Scientist: The target is a penicillinase repressor from Actinomycetota. Where does the nanobody sit on it?

Colleague: Mainly against a helical surface and the neighbouring strands. All structures and binding effects here are computed, not measured.

Scientist: The target sequence is MRREPGALESAVVGVLSDQAPMTVEQVRAALGEELAYTTVMTALVRLTQKGLVERVRAGRAHRYSLVVAADELPAFQAALRMRRELDSRAGRADVLANFVAGLGPEDEAVLRQLLDDSASDDSRSH

The starting nanobody, numbered sequentially rather than by an antibody scheme, is QVQLVETGGGLVQPGGSLRLSCTASGFTDGIKLYTWYRQAPGKQRELVAVIFTDDNDTNYTDSVRGRFTISRDNTKNMVYLQMNSLKPEDTAVYYCNVRSPDSWGQGTQVTVSS

Structure prediction before any mutation:
Amino acid sequence: MRREPGALESAVVGVLSDQAPMTVEQVRAALGEELAYTTVMTALVRLTQKGLVERVRAGRAHRYSLVVAADELPAFQAALRMRRELDSRAGRADVLANFVAGLGPEDEAVLRQLLDDSASDDSRSH
Amino acid sequence: QVQLVETGGGLVQPGGSLRLSCTASGFTDGIKLYTWYRQAPGKQRELVAVIFTDDNDTNYTDSVRGRFTISRDNTKNMVYLQMNSLKPEDTAVYYCNVRSPDSWGQGTQVTVSS
């Protein structure tokens, strides 16, 4: 059965959600199809360029995993889209001010807590 | 905010060579890989080559392996694609890319005329 563009990327995400970290060959084998190595490698490269997958060296091999848990990917992708909007504008401070001004009290509280936690994490020295 | 400029395309005879350049400027922190893609008329854009910034490991699509070489300058914001033994099938617009598909430049045309 022929896959549409992006369908292979979705299948790779599914495999990584179950068994990451994985090599290209392990992903290829897990897909259960006769796919060329370069076809699978291309999907992993595209996912890495999208910021959804990371590559790490483990011994002589490179392994791939999702940057967040699969159930967190929709929120993570939304955050990446928001970041691209912010990065595309010269007046980023104004964009942030308008975003914050539109927050309801519950969302404002969450944002404040997250910023407080981030500051504590930045100072961690385990 | 990364700006990518591709240069070096042109008209070349089969068997000839070209060297494409990609200059990345602006906010380049955190770039994990550089890629070359190409798009022939009526076809989907396809990955040609990748170089990873952490260890300079490379990979290629099968149709160009052994003929094309991706490399980086010591300045680390300059990427090249050396294309040897060019074939009419290599005719396409070539693009470099570093992040999400929203950041495509104009590309550079390569035409291999028989």

Which target residues form the site?

Colleague: The helical part includes Y37, T38, M41, T42, V45, R46, T48, Q49 and K50. The strands supply R55, R57, H62 and Y64.

Scientist: Every change is in the binder, starting with L33W/N59F/R99Q. CDR1's L33 rests against target V45, T48 and Q49, CDR2's N59 against M41, and CDR3's R99 grazes Q49. What happens?

Colleague: The mutant is predicted to bind worse. F59 reaches target T38 as well as M41, but W33 keeps only T48, Q99 makes no lasting contact, and binder T35 loses its hydrogen bond to Q49. Tryptophan may be too bulky here.

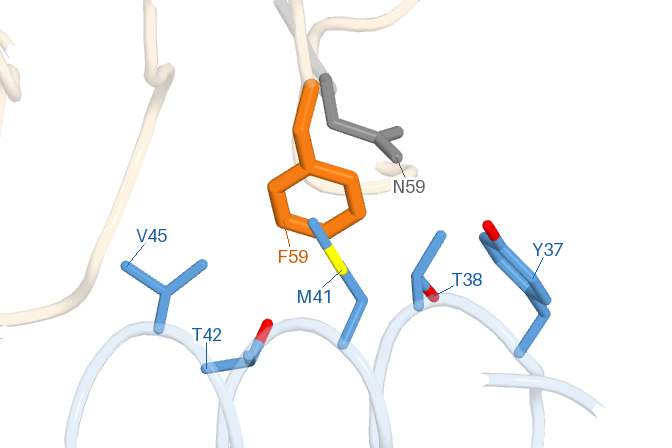
N59F near target T38 and M41, with the old side chain gray, the new one orange and target residues blue. Here and below, any dashes link polar atoms that lie close in one sampled model; the description keeps to bonds found in a majority of the models.

Scientist: From the start again, what about L33A/R99E, replacing that same leucine and arginine beside target Q49?

Colleague: It comes out ahead in the prediction and becomes the working design. A33 hydrogen-bonds to target Q49 through its backbone, and E99 forms salt bridges with R46 and K50. Alanine may allow a closer approach, while glutamate probably suits those positive neighbours better than arginine.

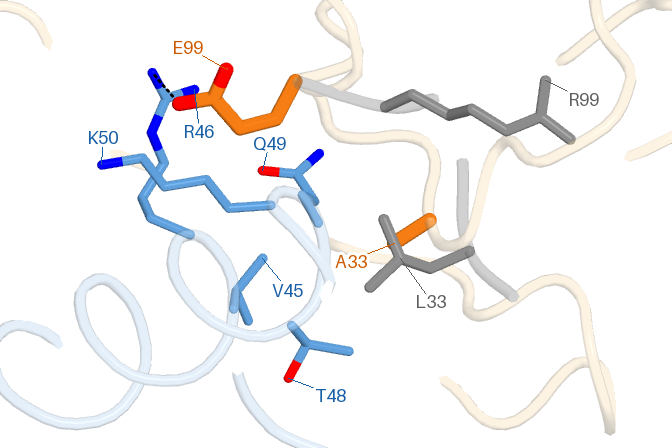
R99E and L33A beside target R46, Q49 and K50.

Scientist: Now add T28I/D29S/D57S. Binder T28 and D29, in CDR1, have no stable contacts. CDR2's D57 salt-bridges target R55 and hydrogen-bonds to H62.

Colleague: That is predicted to bind better, so it is the new working design. S57 hydrogen-bonds to target R55, while I28 and S29 stay off the target. The contacts don't explain the gain. In this model, E99 lies against target Q49 without its earlier salt bridges.

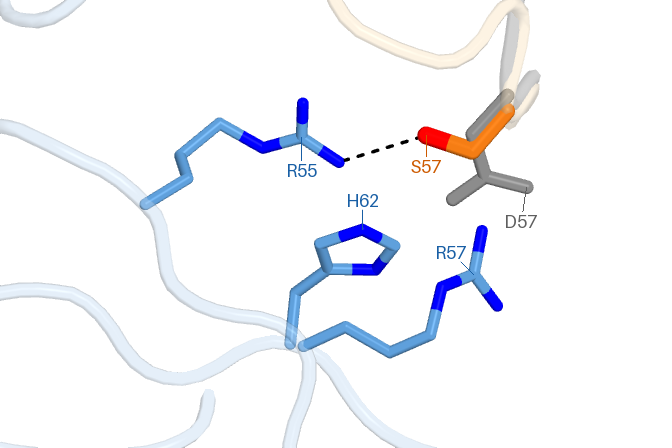
D57S near target R55, R57 and H62.

Scientist: And D55H/N97G? CDR2's D55 forms salt bridges with target R55 and R57 and a hydrogen bond with H62. CDR3's N97 now hydrogen-bonds to target R46.

Colleague: It ranks far lower, and no reliable binding arrangement emerges. Histidine lacks the negative charge and glycine has no side chain, so both polar attachments are presumably weakened.

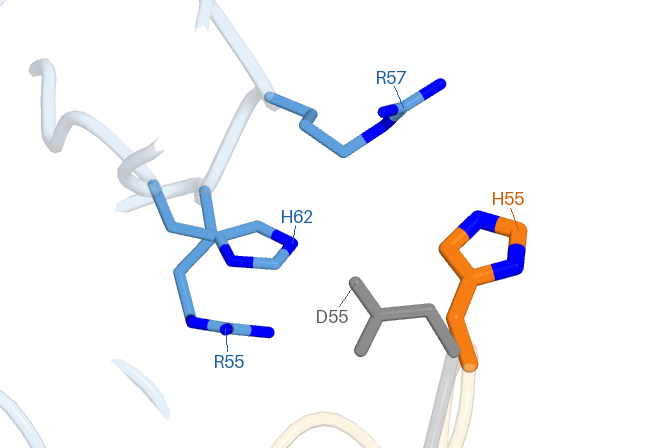
D55H beside target R55, R57 and H62.

Scientist: What about D54S/E99P? CDR2's D54 salt-bridges target R55, and E99 meets Q49.

Colleague: Those changes are expected to hurt badly. S54 only brushes target R55, and framework T61 loses its hydrogen bond to target T38, although P99 contacts R46 and Q49. Removing two acids opposite a positive surface is a plausible cause, and proline may also constrain CDR3.

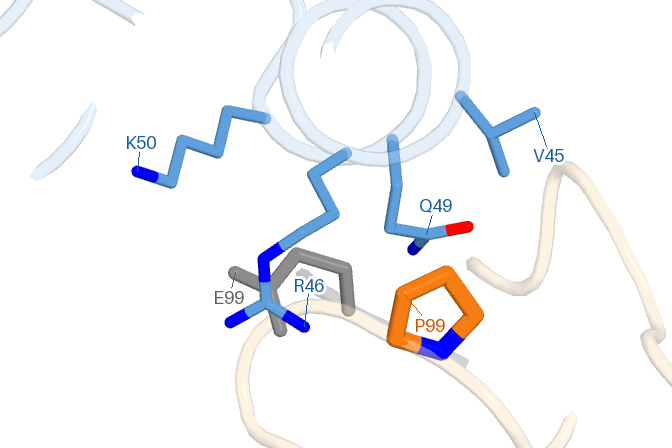
E99P near target R46, Q49 and K50.

Scientist: A33L/E99D restores the leucine and shortens the acid. Both current residues contact target Q49, A33 through its backbone.

Colleague: The prediction puts it behind. L33 touches target T48 and Q49 without the backbone bond, and D99 hardly reaches Q49. Binder T35 and Y37 gain hydrogen bonds to Q49, but F52 leaves target T48 and T61 leaves T38. The larger residue at 33 may shift how the binder sits.

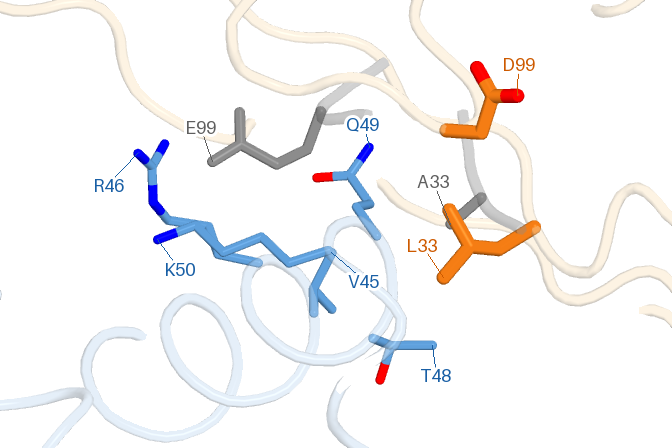
A33L and E99D around target T48 and Q49.

Scientist: How does N59L/N97G fare? Binder N59 hydrogen-bonds to target Y37 and lies against M41, while N97 bonds to R46.

Colleague: It is predicted to bind much more weakly. L59 keeps target M41, but both hydrogen bonds disappear, and binder T61 comes away from T38. Neither new residue has a polar side chain to replace those bonds.

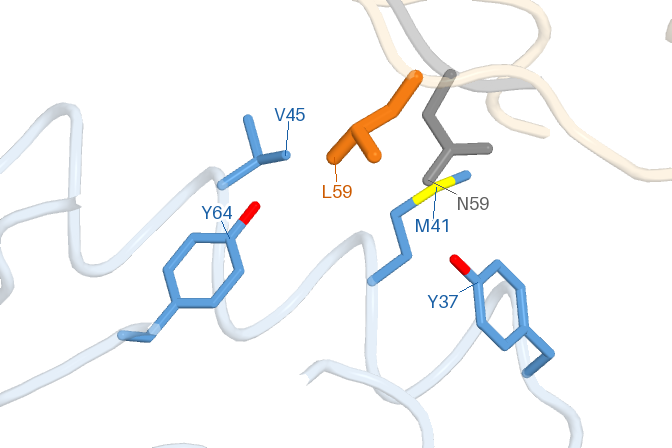
N59L beside target Y37 and M41.

Scientist: Take F27I/D54L/N97V. CDR1's F27 touches target D87, on a separate helix, D54 pairs with R55, and N97 with R46.

Colleague: This mutant ranks lower. None of the new side chains holds a contact, and binder D55 also loses its salt bridge to target R55. Hydrophobic groups are probably poor partners for those arginines.

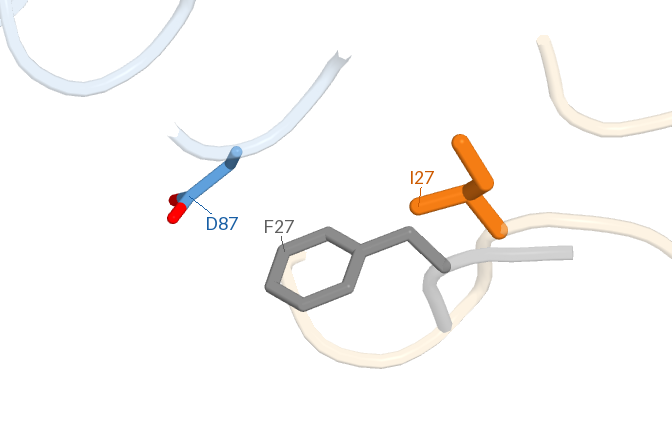
F27I near target D87.

Scientist: D55N/E99D is chemically conservative. Binder D55 engages target R55, R57 and H62, and E99 touches Q49. Does it matter?

Colleague: It is predicted to bind worse. N55 only skims its former partners, while D99 gains a salt bridge to target R46. Asparagine is about the size of aspartate, which suggests that charge matters at binder 55, though the effect isn't isolated.

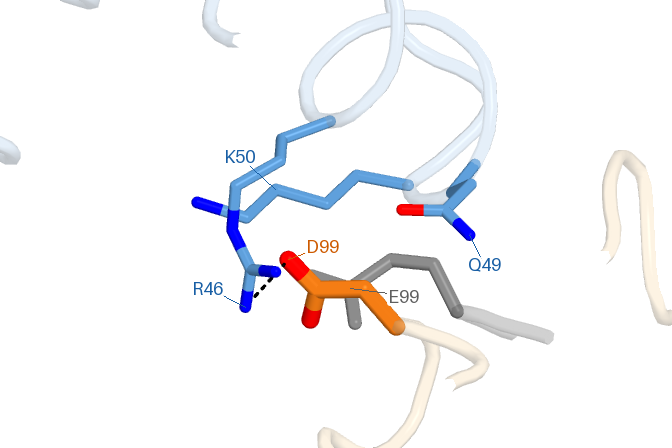
E99D beside target R46, Q49 and K50.

Scientist: And F27A/D102E? Binder F27 meets target D87, while CDR3's D102 has no settled partner.

Colleague: The ranking is about the same, so the working design stays. Neither A27 nor E102 holds onto the target, suggesting that the D87 contact is dispensable.

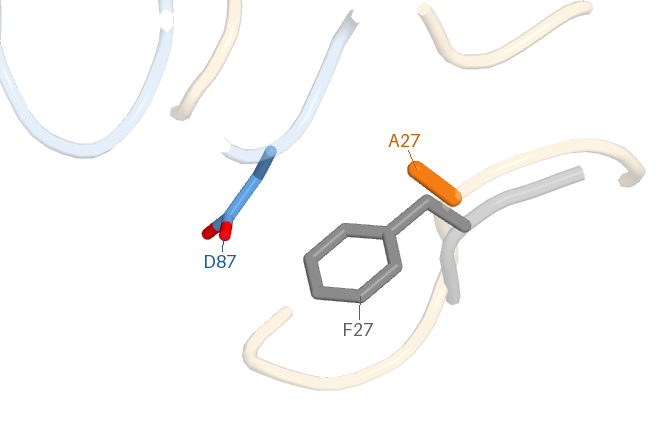
F27A near target D87.

Scientist: What about K32V/D102Y? CDR1's K32 grazes target T48 and Q49, and D102 is free.

Colleague: The pair is expected to hurt. V32 sits more firmly against target T48 and Q49, and Y102 brushes R46. Those added contacts don't account for the decline.

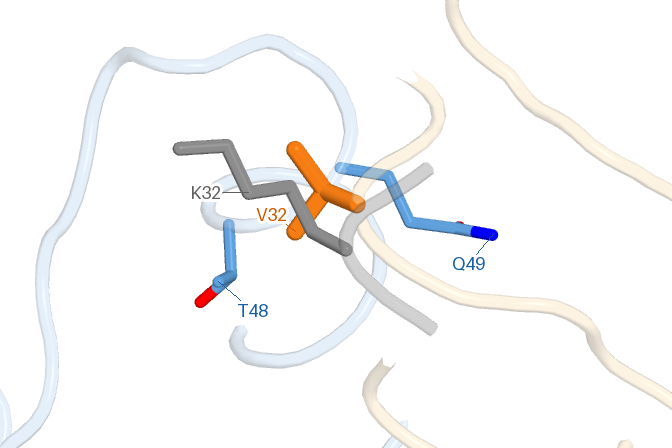
K32V beside target T48 and Q49.

Scientist: Consider T35A/F52I/N97F. CDR1's T35 lightly touches target V45 and Q49, CDR2's F52 rests against T48 and R55, and N97 bonds to R46.

Colleague: It comes out far behind in the prediction, with no dependable placement. Isoleucine may not replace the flat ring bridging the target's helix and strand, and phenylalanine at 97 cannot make asparagine's hydrogen bond.

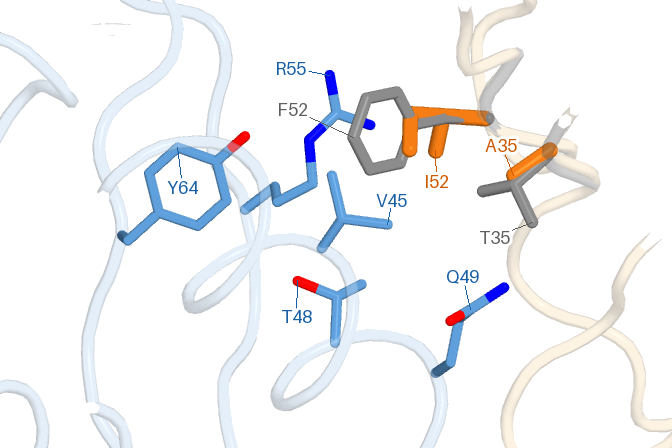
F52I and T35A near target V45, T48, Q49 and R55, overlaid on the working design's pose.

Scientist: And F52V/S57N/E99K? Binder F52 spans target T48 and R55, S57 hydrogen-bonds to R55, and E99 meets Q49.

Colleague: Predicted binding is much worse, and the model cannot settle on a complex. Valine offers less surface than the ring, and lysine brings positive charge near target R46 and K50. Either could contribute, as could N57.

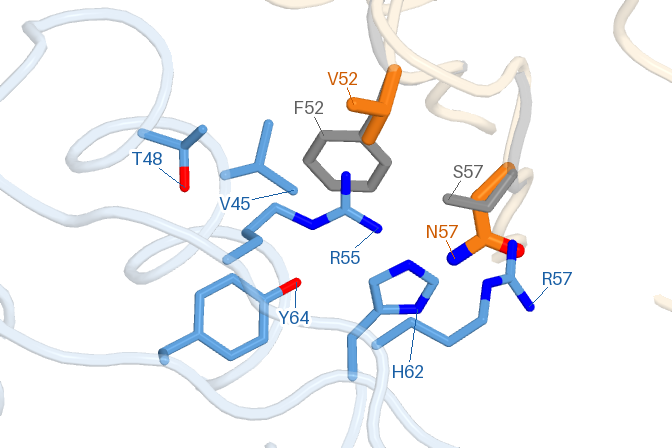
F52V and S57N near target T48, R55 and H62, overlaid on the working design's pose.

Scientist: How about D55L/N59F/V98H? Binder D55 holds target R55, R57 and H62, N59 contacts Y37 and M41, and CDR3's V98 grazes Q49.

Colleague: It ranks far lower, without a trustworthy pose. Leucine cannot form salt bridges and phenylalanine cannot keep the hydrogen bond to target Y37, so lost polar pairing is a likely reason.

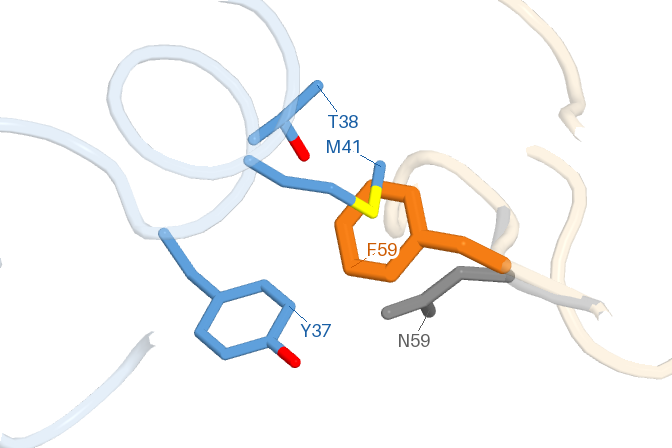
N59F near target Y37, T38 and M41, overlaid on the working design's pose.

Scientist: What does N59Y/V98H/D102Q do? Again N59 meets target Y37 and M41, V98 is marginal at Q49, and D102 has no partner.

Colleague: Predicted binding is essentially unchanged, and the changes aren't kept. Y59 lies against target Y37, T38 and M41 and hydrogen-bonds to T38, while H98 and Q102 make only glancing contact. Binder 59 evidently has room for a ring, perhaps helped by tyrosine's hydroxyl.

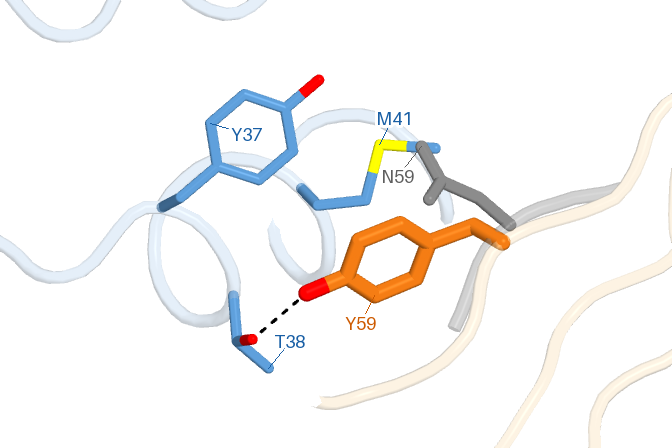
N59Y beside target Y37, T38 and M41.

Scientist: And S57G/N59D? Binder S57 hydrogen-bonds to target R55, and N59 to Y37.

Colleague: It ranks about level, leaving the working design in place. D59 keeps target Y37 and M41. G57 gives up the R55 bond and binder D55 loses its bond to H62, but binder T58's backbone now bonds to H62, and F52 reaches Y64. These exchanges may cancel out.

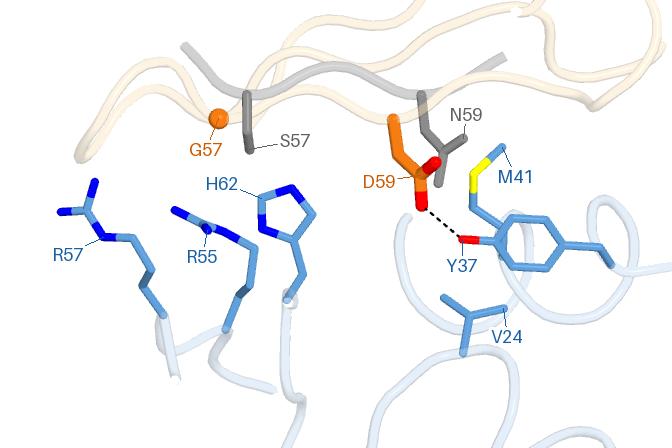
N59D and S57G near target Y37, M41, R55 and H62.

Scientist: What about A33F/E99D/S100D? A33's backbone bonds to target Q49, E99 lies against it, and CDR3's S100 brushes K50.

Colleague: The mutant is predicted to bind far more weakly, and its position on the target is uncertain. Crowding by F33 would fit the tryptophan and leucine results, but every mutant containing D99 also falls behind, so the cause is unresolved.

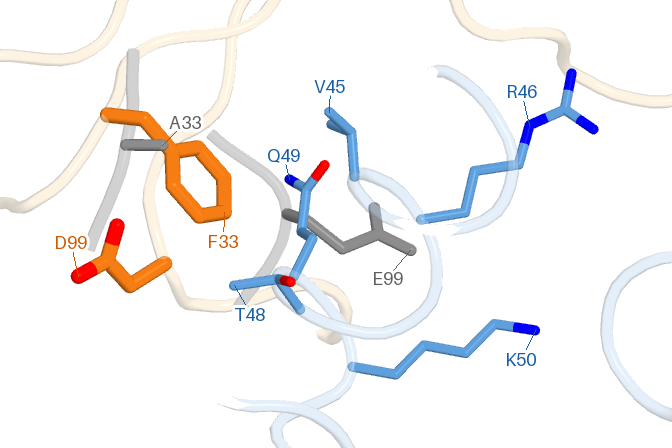
A33F and E99D around target V45, R46 and Q49.

Scientist: And F27H/N97D, where binder F27 touches target D87 and N97 bonds to R46?

Colleague: It comes out behind in the prediction. Neither new residue keeps a contact, even though aspartate could in principle pair with target R46. Since alanine is tolerated at 27, losing N97 is the likelier cause.

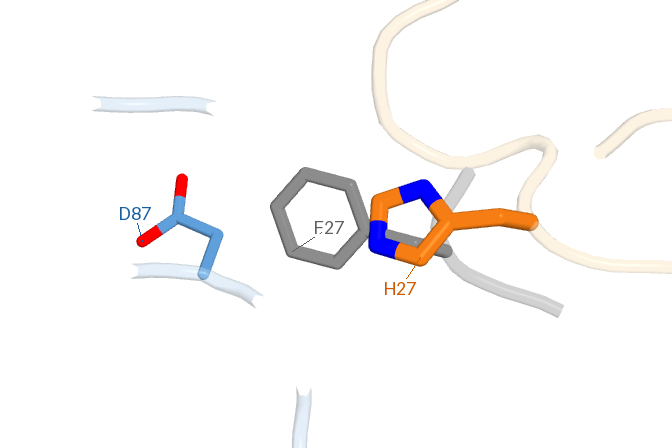
F27H near target D87.

Scientist: Which design is best overall?

Colleague: The one carrying T28I/D29S/L33A/D57S/R99E. It is predicted to bind far better than the start, with moderate confidence in the modelled interface. Its sequence is QVQLVETGGGLVQPGGSLRLSCTASGFISGIKAYTWYRQAPGKQRELVAVIFTDDNSTNYTDSVRGRFTISRDNTKNMVYLQMNSLKPEDTAVYYCNVESPDSWGQGTQVTVSS

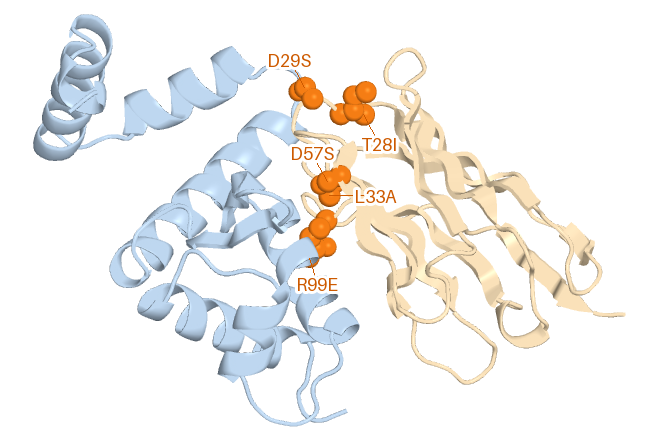
The final complex, with the target pale blue, the binder pale orange and side chains that differ from the start as orange spheres.

Scientist: So what does this target want from a binder?

Colleague: The predictions favor acids at binder 54 and 55, facing the arginines of the target's strands, and phenylalanine at 52, spanning target T48 and R55. Along the helix they favor small alanine at 33 beside Q49, asparagine at 97 for R46, and glutamate at 99. Binder L47, V50 and T61 complete that surface against target T42, V45 and T38.

At binder 59, asparagine, aspartate and tyrosine all appear acceptable, each able to hydrogen-bond near target M41. Serine or glycine suits 57, and the ring at 27 seems optional.

The predictions argue against bulk at 33, a positive charge at 99, a purely hydrophobic 59, and replacing F52, D54, D55 or N97. Because every mutant combines changes, these preferences are inferences from patterns, and an extra contact alone does not promise tighter predicted binding.